The target is an abasic site processing protein from Bacillota, one of a family that acts where DNA has lost a base. The site of interest combines helical surfaces with neighbouring strands and a loop.

Target sequence: MCGRFYIETEDRVMRSIIEEAEKKSKVKTGEIFPSDKVPVLTSCGEILPMRWGFNRFDGKGIVINARSETAETKSMFRLPMQTGRCLIACSYYFEWKKRNTEKIKFKLLPVEHGFIWLAGVSRISPKTNEKTFVILTRPASESINFIHDRMPVIFSERSQDEWLNTLNPSKTLEKAIVEMKYSRA

Starting binder, an 89-residue minibinder: HLTPAERVNLKFRRKAILLFVKLKAATDEEKASGGERARRALELQERLIGKIREVMAENLRDLKGPPMDSLTRRYRARAEKAIADFDRQ

The binder's first helix lies across the target's Arg12 to Glu20 stretch, the hydrophobic residues Leu41, Ile47 and Trp117, and the loop at Ser43 and Cys44. All structures and binding outcomes here come from computation, not measurement.

## Round 1: position 46

Mutating the binder's Glu46 to Arg improves the modelled interface, and the variant becomes the current lead. Neither side chain at this second-helix position makes lasting contact with the target, so the contacts do not explain the gain.

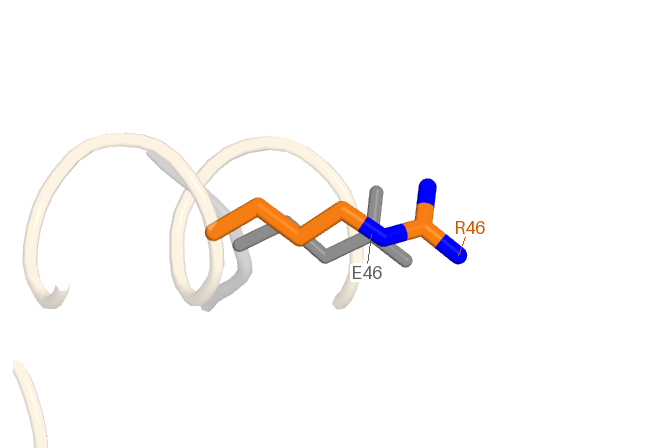
Binder Glu46 to Arg, with the old side chain gray and the new one orange; target residues, blue in these close-ups, are too distant to appear. These views use one predicted model apiece and draw its polar contacts as dashes; the text counts only contacts that most of the models share.

## Round 2: positions 11, 22, 25 and 29

With Lys11 to Ile, Lys22 to Arg, Ala25 to Arg and Glu29 to Met, the modelled interface deteriorates sharply. The binder can no longer be placed reliably. In the lead, Lys22 and Glu29 form salt bridges with the target's Glu157 and Arg12, Ala25 rests against Arg12 and Val13, and Lys11 only grazes Asp161. Crowding and lost charge pairing are plausible causes, but no mutation is isolated.

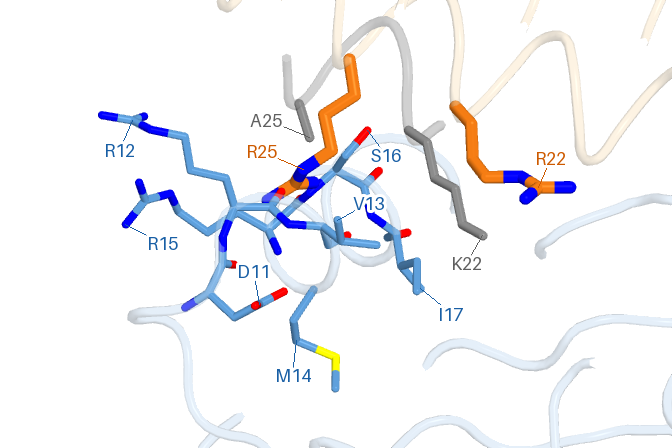
Ala25 to Arg and Lys22 to Arg, overlaid on the earlier pose near target Arg12, Val13 and Ser16.

## Round 3: position 18

Leu18 to Phe makes the modelled interface deteriorate severely. Leucine nestles against the target's Leu41 and Trp117. Phenylalanine keeps Trp117 but trades Leu41 for Glu157, and the binder's Arg14 loses its salt bridge to Asp161. The rigid ring probably fits this hydrophobic patch poorly and disturbs its neighbour.

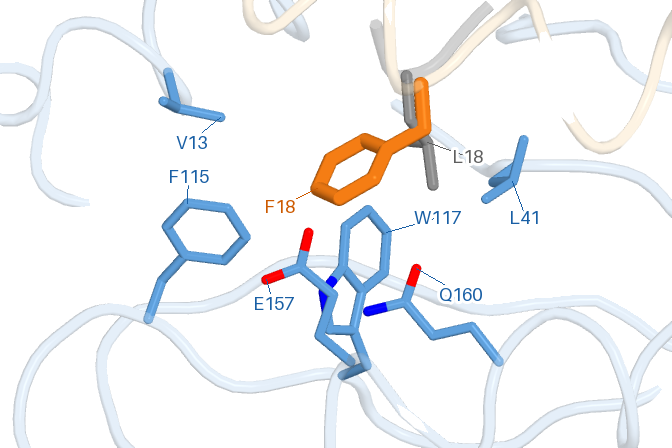
Leu18 to Phe, with target Leu41, Trp117 and Glu157.

## Round 4: position 21

Val21 to Ala brings a large deterioration in the modelled interface. The backbone hydrogen bond to the target's Ser16 survives, but valine's side-chain contact with Ser16 and Ile17 disappears. The binder's Ile17 and Glu29 also lose packing, although Lys22 now reaches target Val13. In this design, the smaller side chain seems to loosen the helix's fit.

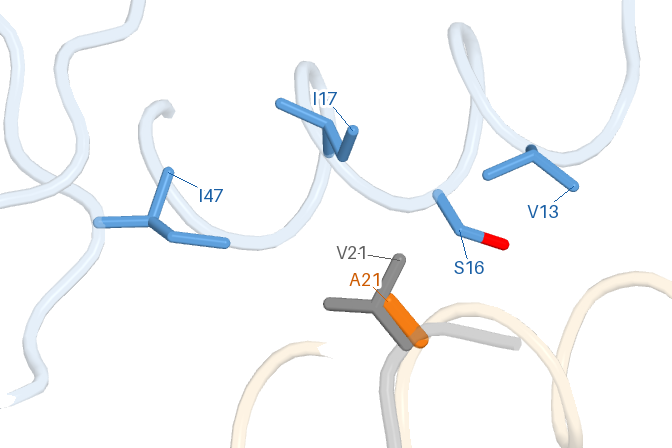
Val21 to Ala, with target Ser16, Ile17 and Ile47.

## Round 5: positions 10, 11, 14 and 32

Combining Leu10 to Phe, Lys11 to Glu, Arg14 to Gln and Ala32 to Val, the variant shows a steep deterioration in the modelled interface. No dependable pose remains. In the lead, Leu10 touches the target's Cys44, while Lys11 and Ala32 are peripheral. Arg14 pairs with Asp161 and hydrogen-bonds to Asn165 and the Ser43 backbone. Glutamine is shorter and uncharged, making it a reasonable suspect, though unproven.

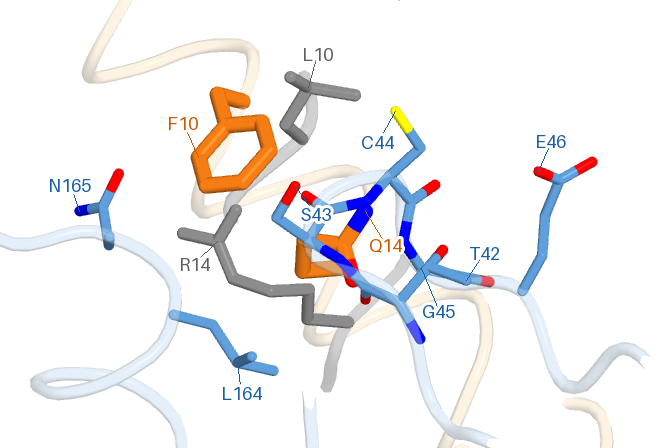
Arg14 to Gln and Leu10 to Phe, overlaid on the earlier pose near target Ser43, Cys44 and Asn165.

## Round 6: position 25

The modelled interface deteriorates badly when Ala25 becomes Ile. Alanine's methyl group sits against the target's Arg12 and Val13, whereas with isoleucine the binder's placement becomes uncertain. The likely lesson, consistent with round 2, is that this spot has little spare room.

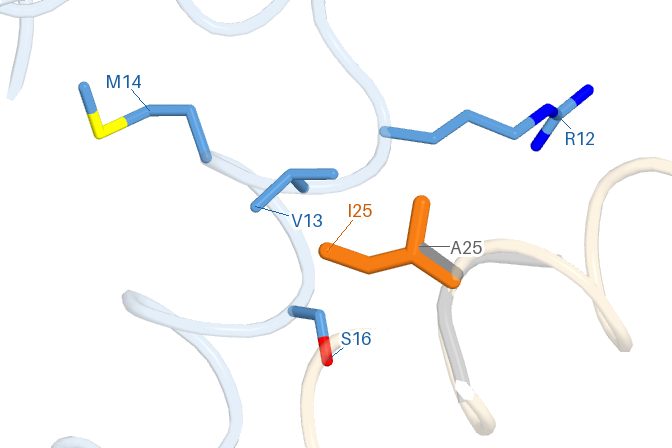
Ala25 to Ile, overlaid on the earlier pose beside target Arg12 and Val13.

## Round 7: position 13

With Arg13 to Gly, the modelled interface improves, giving a new lead. Arginine forms a salt bridge with the target's Glu46 and a hydrogen bond to the Cys44 backbone; glycine merely brushes Gly45. However, the binder's third helix now engages, with Leu71 against target Glu46 and Tyr75 hydrogen-bonded to the Gly45 backbone. Lys24 also meets target Ser16. Removing a long side chain may let the surfaces settle closer together.

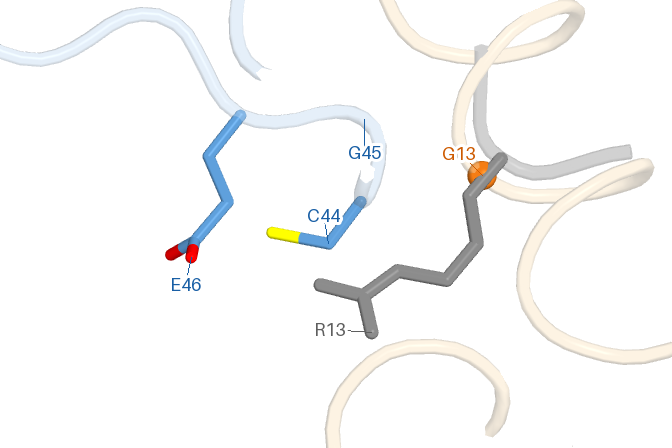
Arg13 to Gly, with target Cys44, Gly45 and Glu46.

## Round 8: position 10

Leu10 to Pro causes the modelled interface to deteriorate greatly. Leucine lies against the target's Cys44, but the proline variant finds no convincing pose. Proline lacks the backbone hydrogen that a helix needs, so it probably distorts the main binding helix.

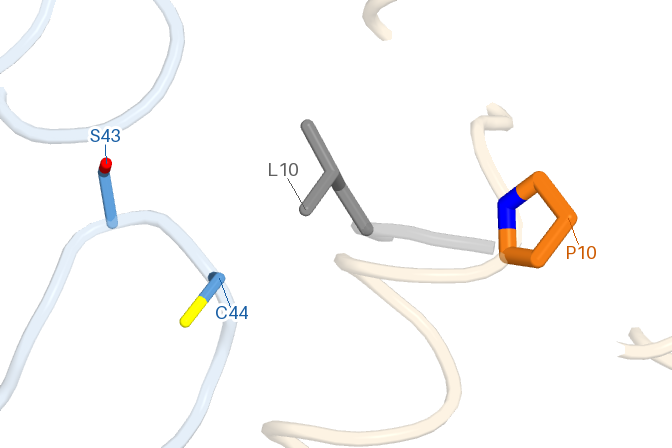
Leu10 to Pro, overlaid on the earlier pose beside target Ser43 and Cys44.

## Round 9: positions 14, 18, 24 and 29

Under Arg14 to His, Leu18 to Val, Lys24 to Arg and Glu29 to Asp, the modelled interface deteriorates heavily. The binding pose becomes unreliable. In the lead, these positions reach the target's Asp161, Trp117, Glu19 and Arg12, respectively. The replacements look conservative, but all except Arg24 are shorter and may fall short of their partners. Their effects cannot be separated.

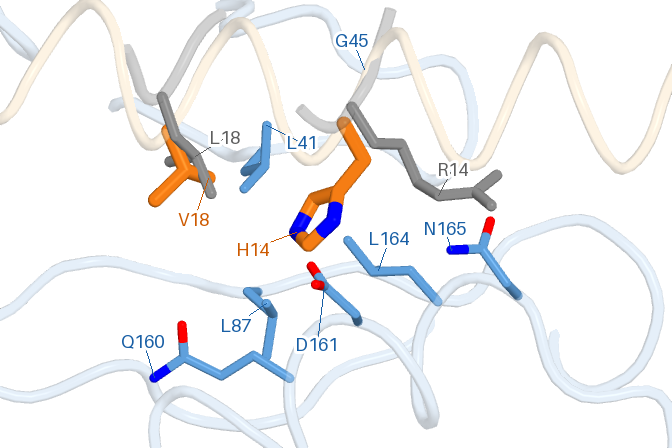
Arg14 to His and Leu18 to Val, with target Leu41, Asp161, Leu164 and Asn165.

## Round 10: position 28

Changing Asp28 to Asn leads the modelled interface to deteriorate. Aspartate sits near the target's like-charged Glu19, so neutralising it might seem helpful. Asparagine only skims Arg12, and the binder's Ala25 gains a backbone hydrogen bond to Ser16. These contacts do not account for the decline.

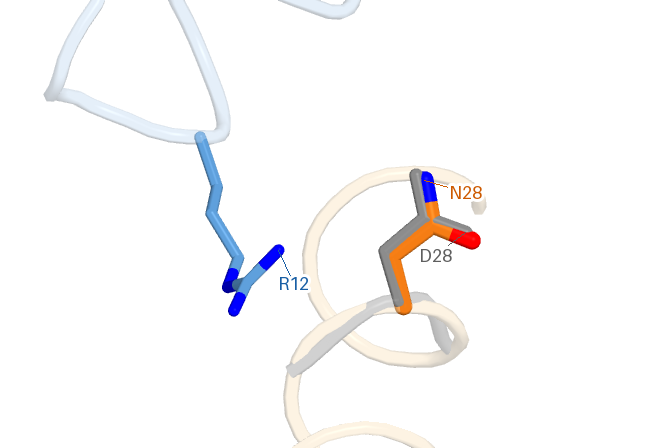
Asp28 to Asn, with target Arg12.

## Round 11: position 30

Glu30 to Gln leaves the modelled interface essentially unchanged, and the lead stands. Neither residue keeps contact with the target, which probably explains why the charge matters little.

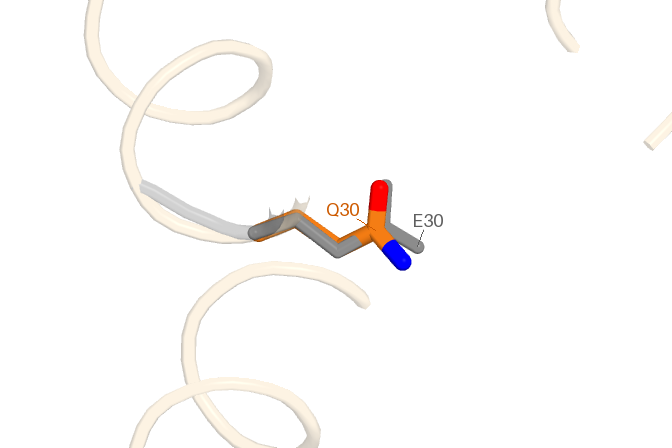
Glu30 to Gln, with no target residue close enough to draw.

## Round 12: positions 6, 9, 30 and 59

Together, Glu6 to Gln, Asn9 to Gln, Glu30 to Gln and Asn59 to Leu improve the modelled interface, and all are carried forward. None of these positions steadily touches the target, before or after. Glutamine and leucine suit helices better than asparagine does, so the benefit may be indirect. Gln30 alone was neutral, and no single mutation can take the credit.

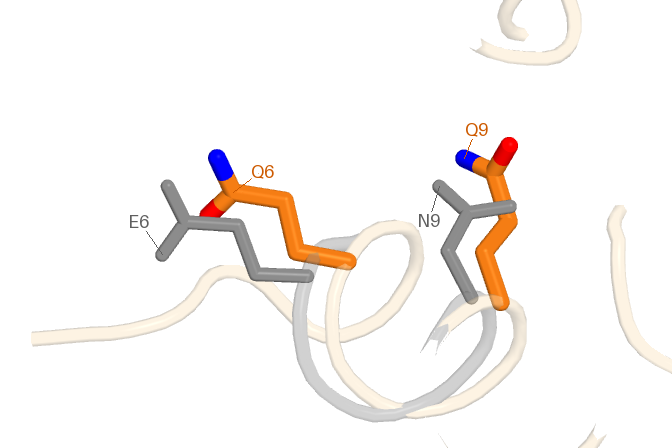
Glu6 to Gln and Asn9 to Gln, with no target residue close enough to draw.

## Round 13: position 17

When the binder's Ile17 becomes Ser, the modelled interface deteriorates. Isoleucine spans the target's Glu20, Gly45 and Ile47. Serine retains only Gly45, adding a hydrogen bond to its backbone, while the binder's Leu71 picks up Cys44. These gains apparently cannot replace the hydrophobic bulk.

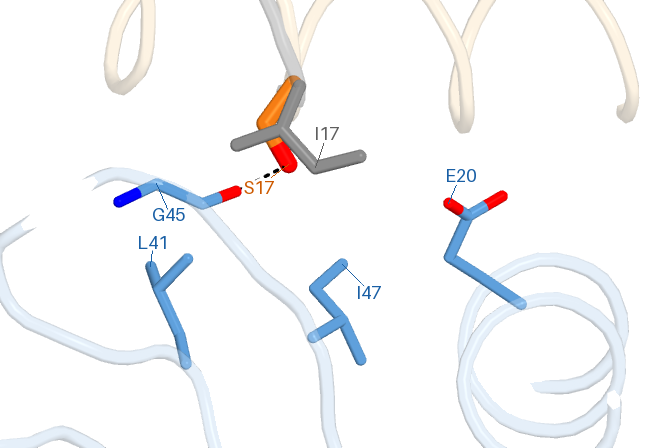
Binder Ile17 to Ser, with target Glu20, Gly45 and Ile47.

## Round 14: positions 10, 11, 21 and 70

The modelled interface holds roughly steady with Leu10 to Tyr, Lys11 to Arg, Val21 to Ala and Ser70 to Ala, so the lead is retained. Tyr10 keeps the contact with target Cys44, and positions 11 and 70 stay clear. Ala21 again loses its side-chain packing. Arg14 gives up its hydrogen bond to Asn165 but meets Gly45, Leu71 reaches Cys44, and Asp28 no longer sits near Glu19. The contrast with round 4 suggests that the companion mutations, or those adopted since, cushion alanine's cost.

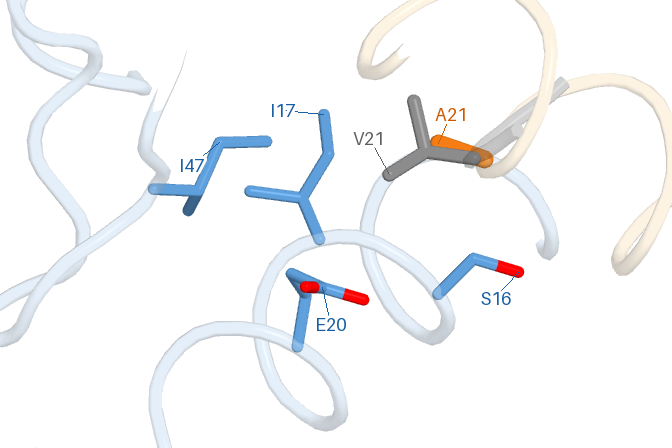
Val21 to Ala, with target Ser16, Ile17 and Glu20.

## Round 15: position 28

Asp28 to Glu makes no appreciable difference to the modelled interface and is not kept. Both acids lie near the target's Glu19. Alongside round 10, this suggests that charge matters more than length here, perhaps because target Arg12 is also nearby.

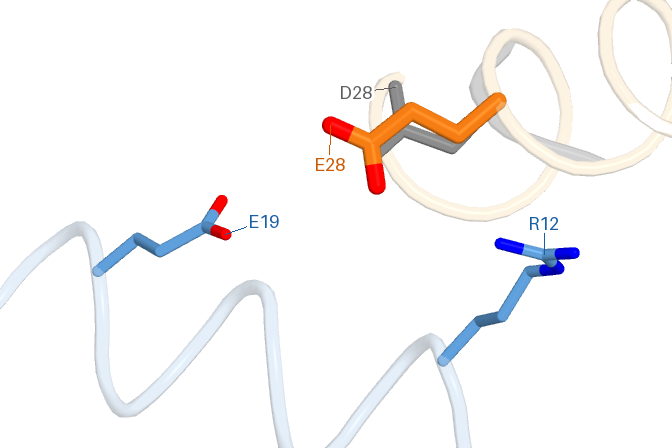
Asp28 to Glu, with target Arg12 and Glu19.

## Round 16: position 10

After Leu10 to His, the modelled interface stays about level, and the lead keeps leucine. Histidine still rests on the target's Cys44, while the binder's Leu71 and Tyr75 gain packing against Cys44 and Gly45. This position seems to accept varied side chains, provided the helix is preserved.

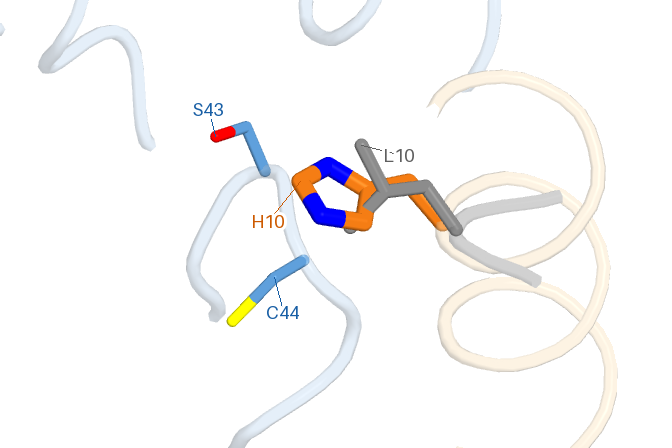
Leu10 to His, with target Ser43 and Cys44.

## Round 17: position 21

Val21 to Gly produces a major deterioration in the modelled interface. Valine fits against the target's Ser16, Ile17 and Glu20; with glycine, no trustworthy pose emerges. Glycine removes even alanine's methyl group and adds flexibility, probably too much at the centre of the interface.

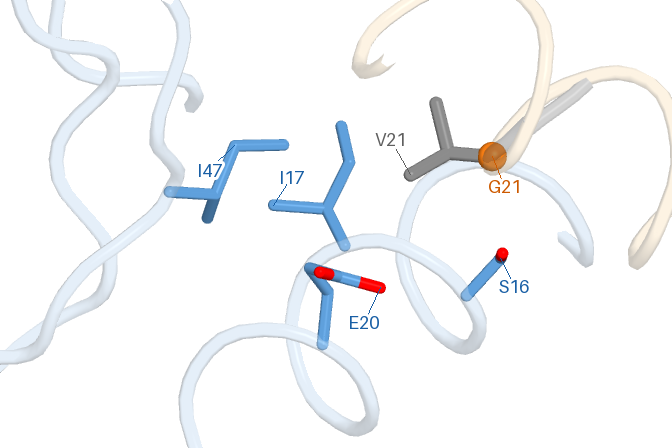
Val21 to Gly, overlaid on the earlier pose near target Ser16, Ile17 and Glu20.

## What this target wants

The best design is the lead from round 12, carrying Glu6 to Gln, Asn9 to Gln, Arg13 to Gly, Glu30 to Gln, Glu46 to Arg and Asn59 to Leu. Its interface is confidently modelled and greatly improved over the start.

Final binder: HLTPAQRVQLKFGRKAILLFVKLKAATDEQKASGGERARRALELQRRLIGKIREVMAELLRDLKGPPMDSLTRRYRARAEKAIADFDRQ

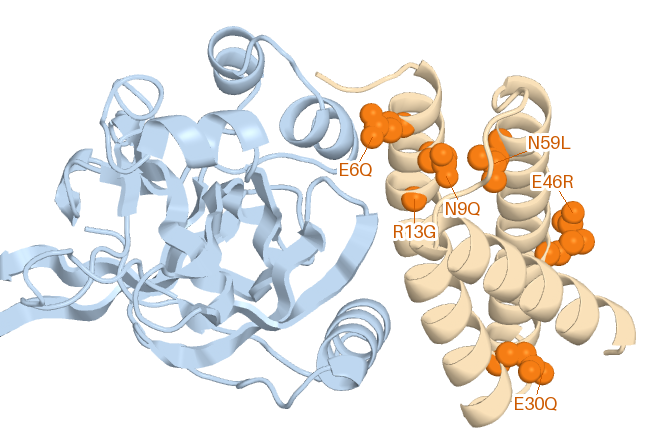
The final complex, with the target pale blue, the binder pale orange and the side chains that differ from the start as orange spheres.

The predictions favor an intact first helix with closely fitted aliphatic side chains: binder Ile17 against target Ile47, Leu18 against Leu41 and Trp117, Val21 against Ser16 and Ile17, and a small Ala25 against Arg12 and Val13. Around these, binder Arg14, Lys22, Lys24, Glu29 and Arg78 pair with target Asp161, Glu157, Glu19, Arg12 and Glu20, respectively, although none was mutated alone.

They also favor glycine over arginine at binder position 13, which accompanies the engagement of Leu71 and Tyr75, and an acidic residue at 28. Position 10 is fairly permissive. The changes they argue against are proline at 10, serine at 17, phenylalanine at 18, glycine at 21 and added bulk at 25, while alanine at 21 is a risk that depends on the rest of the design.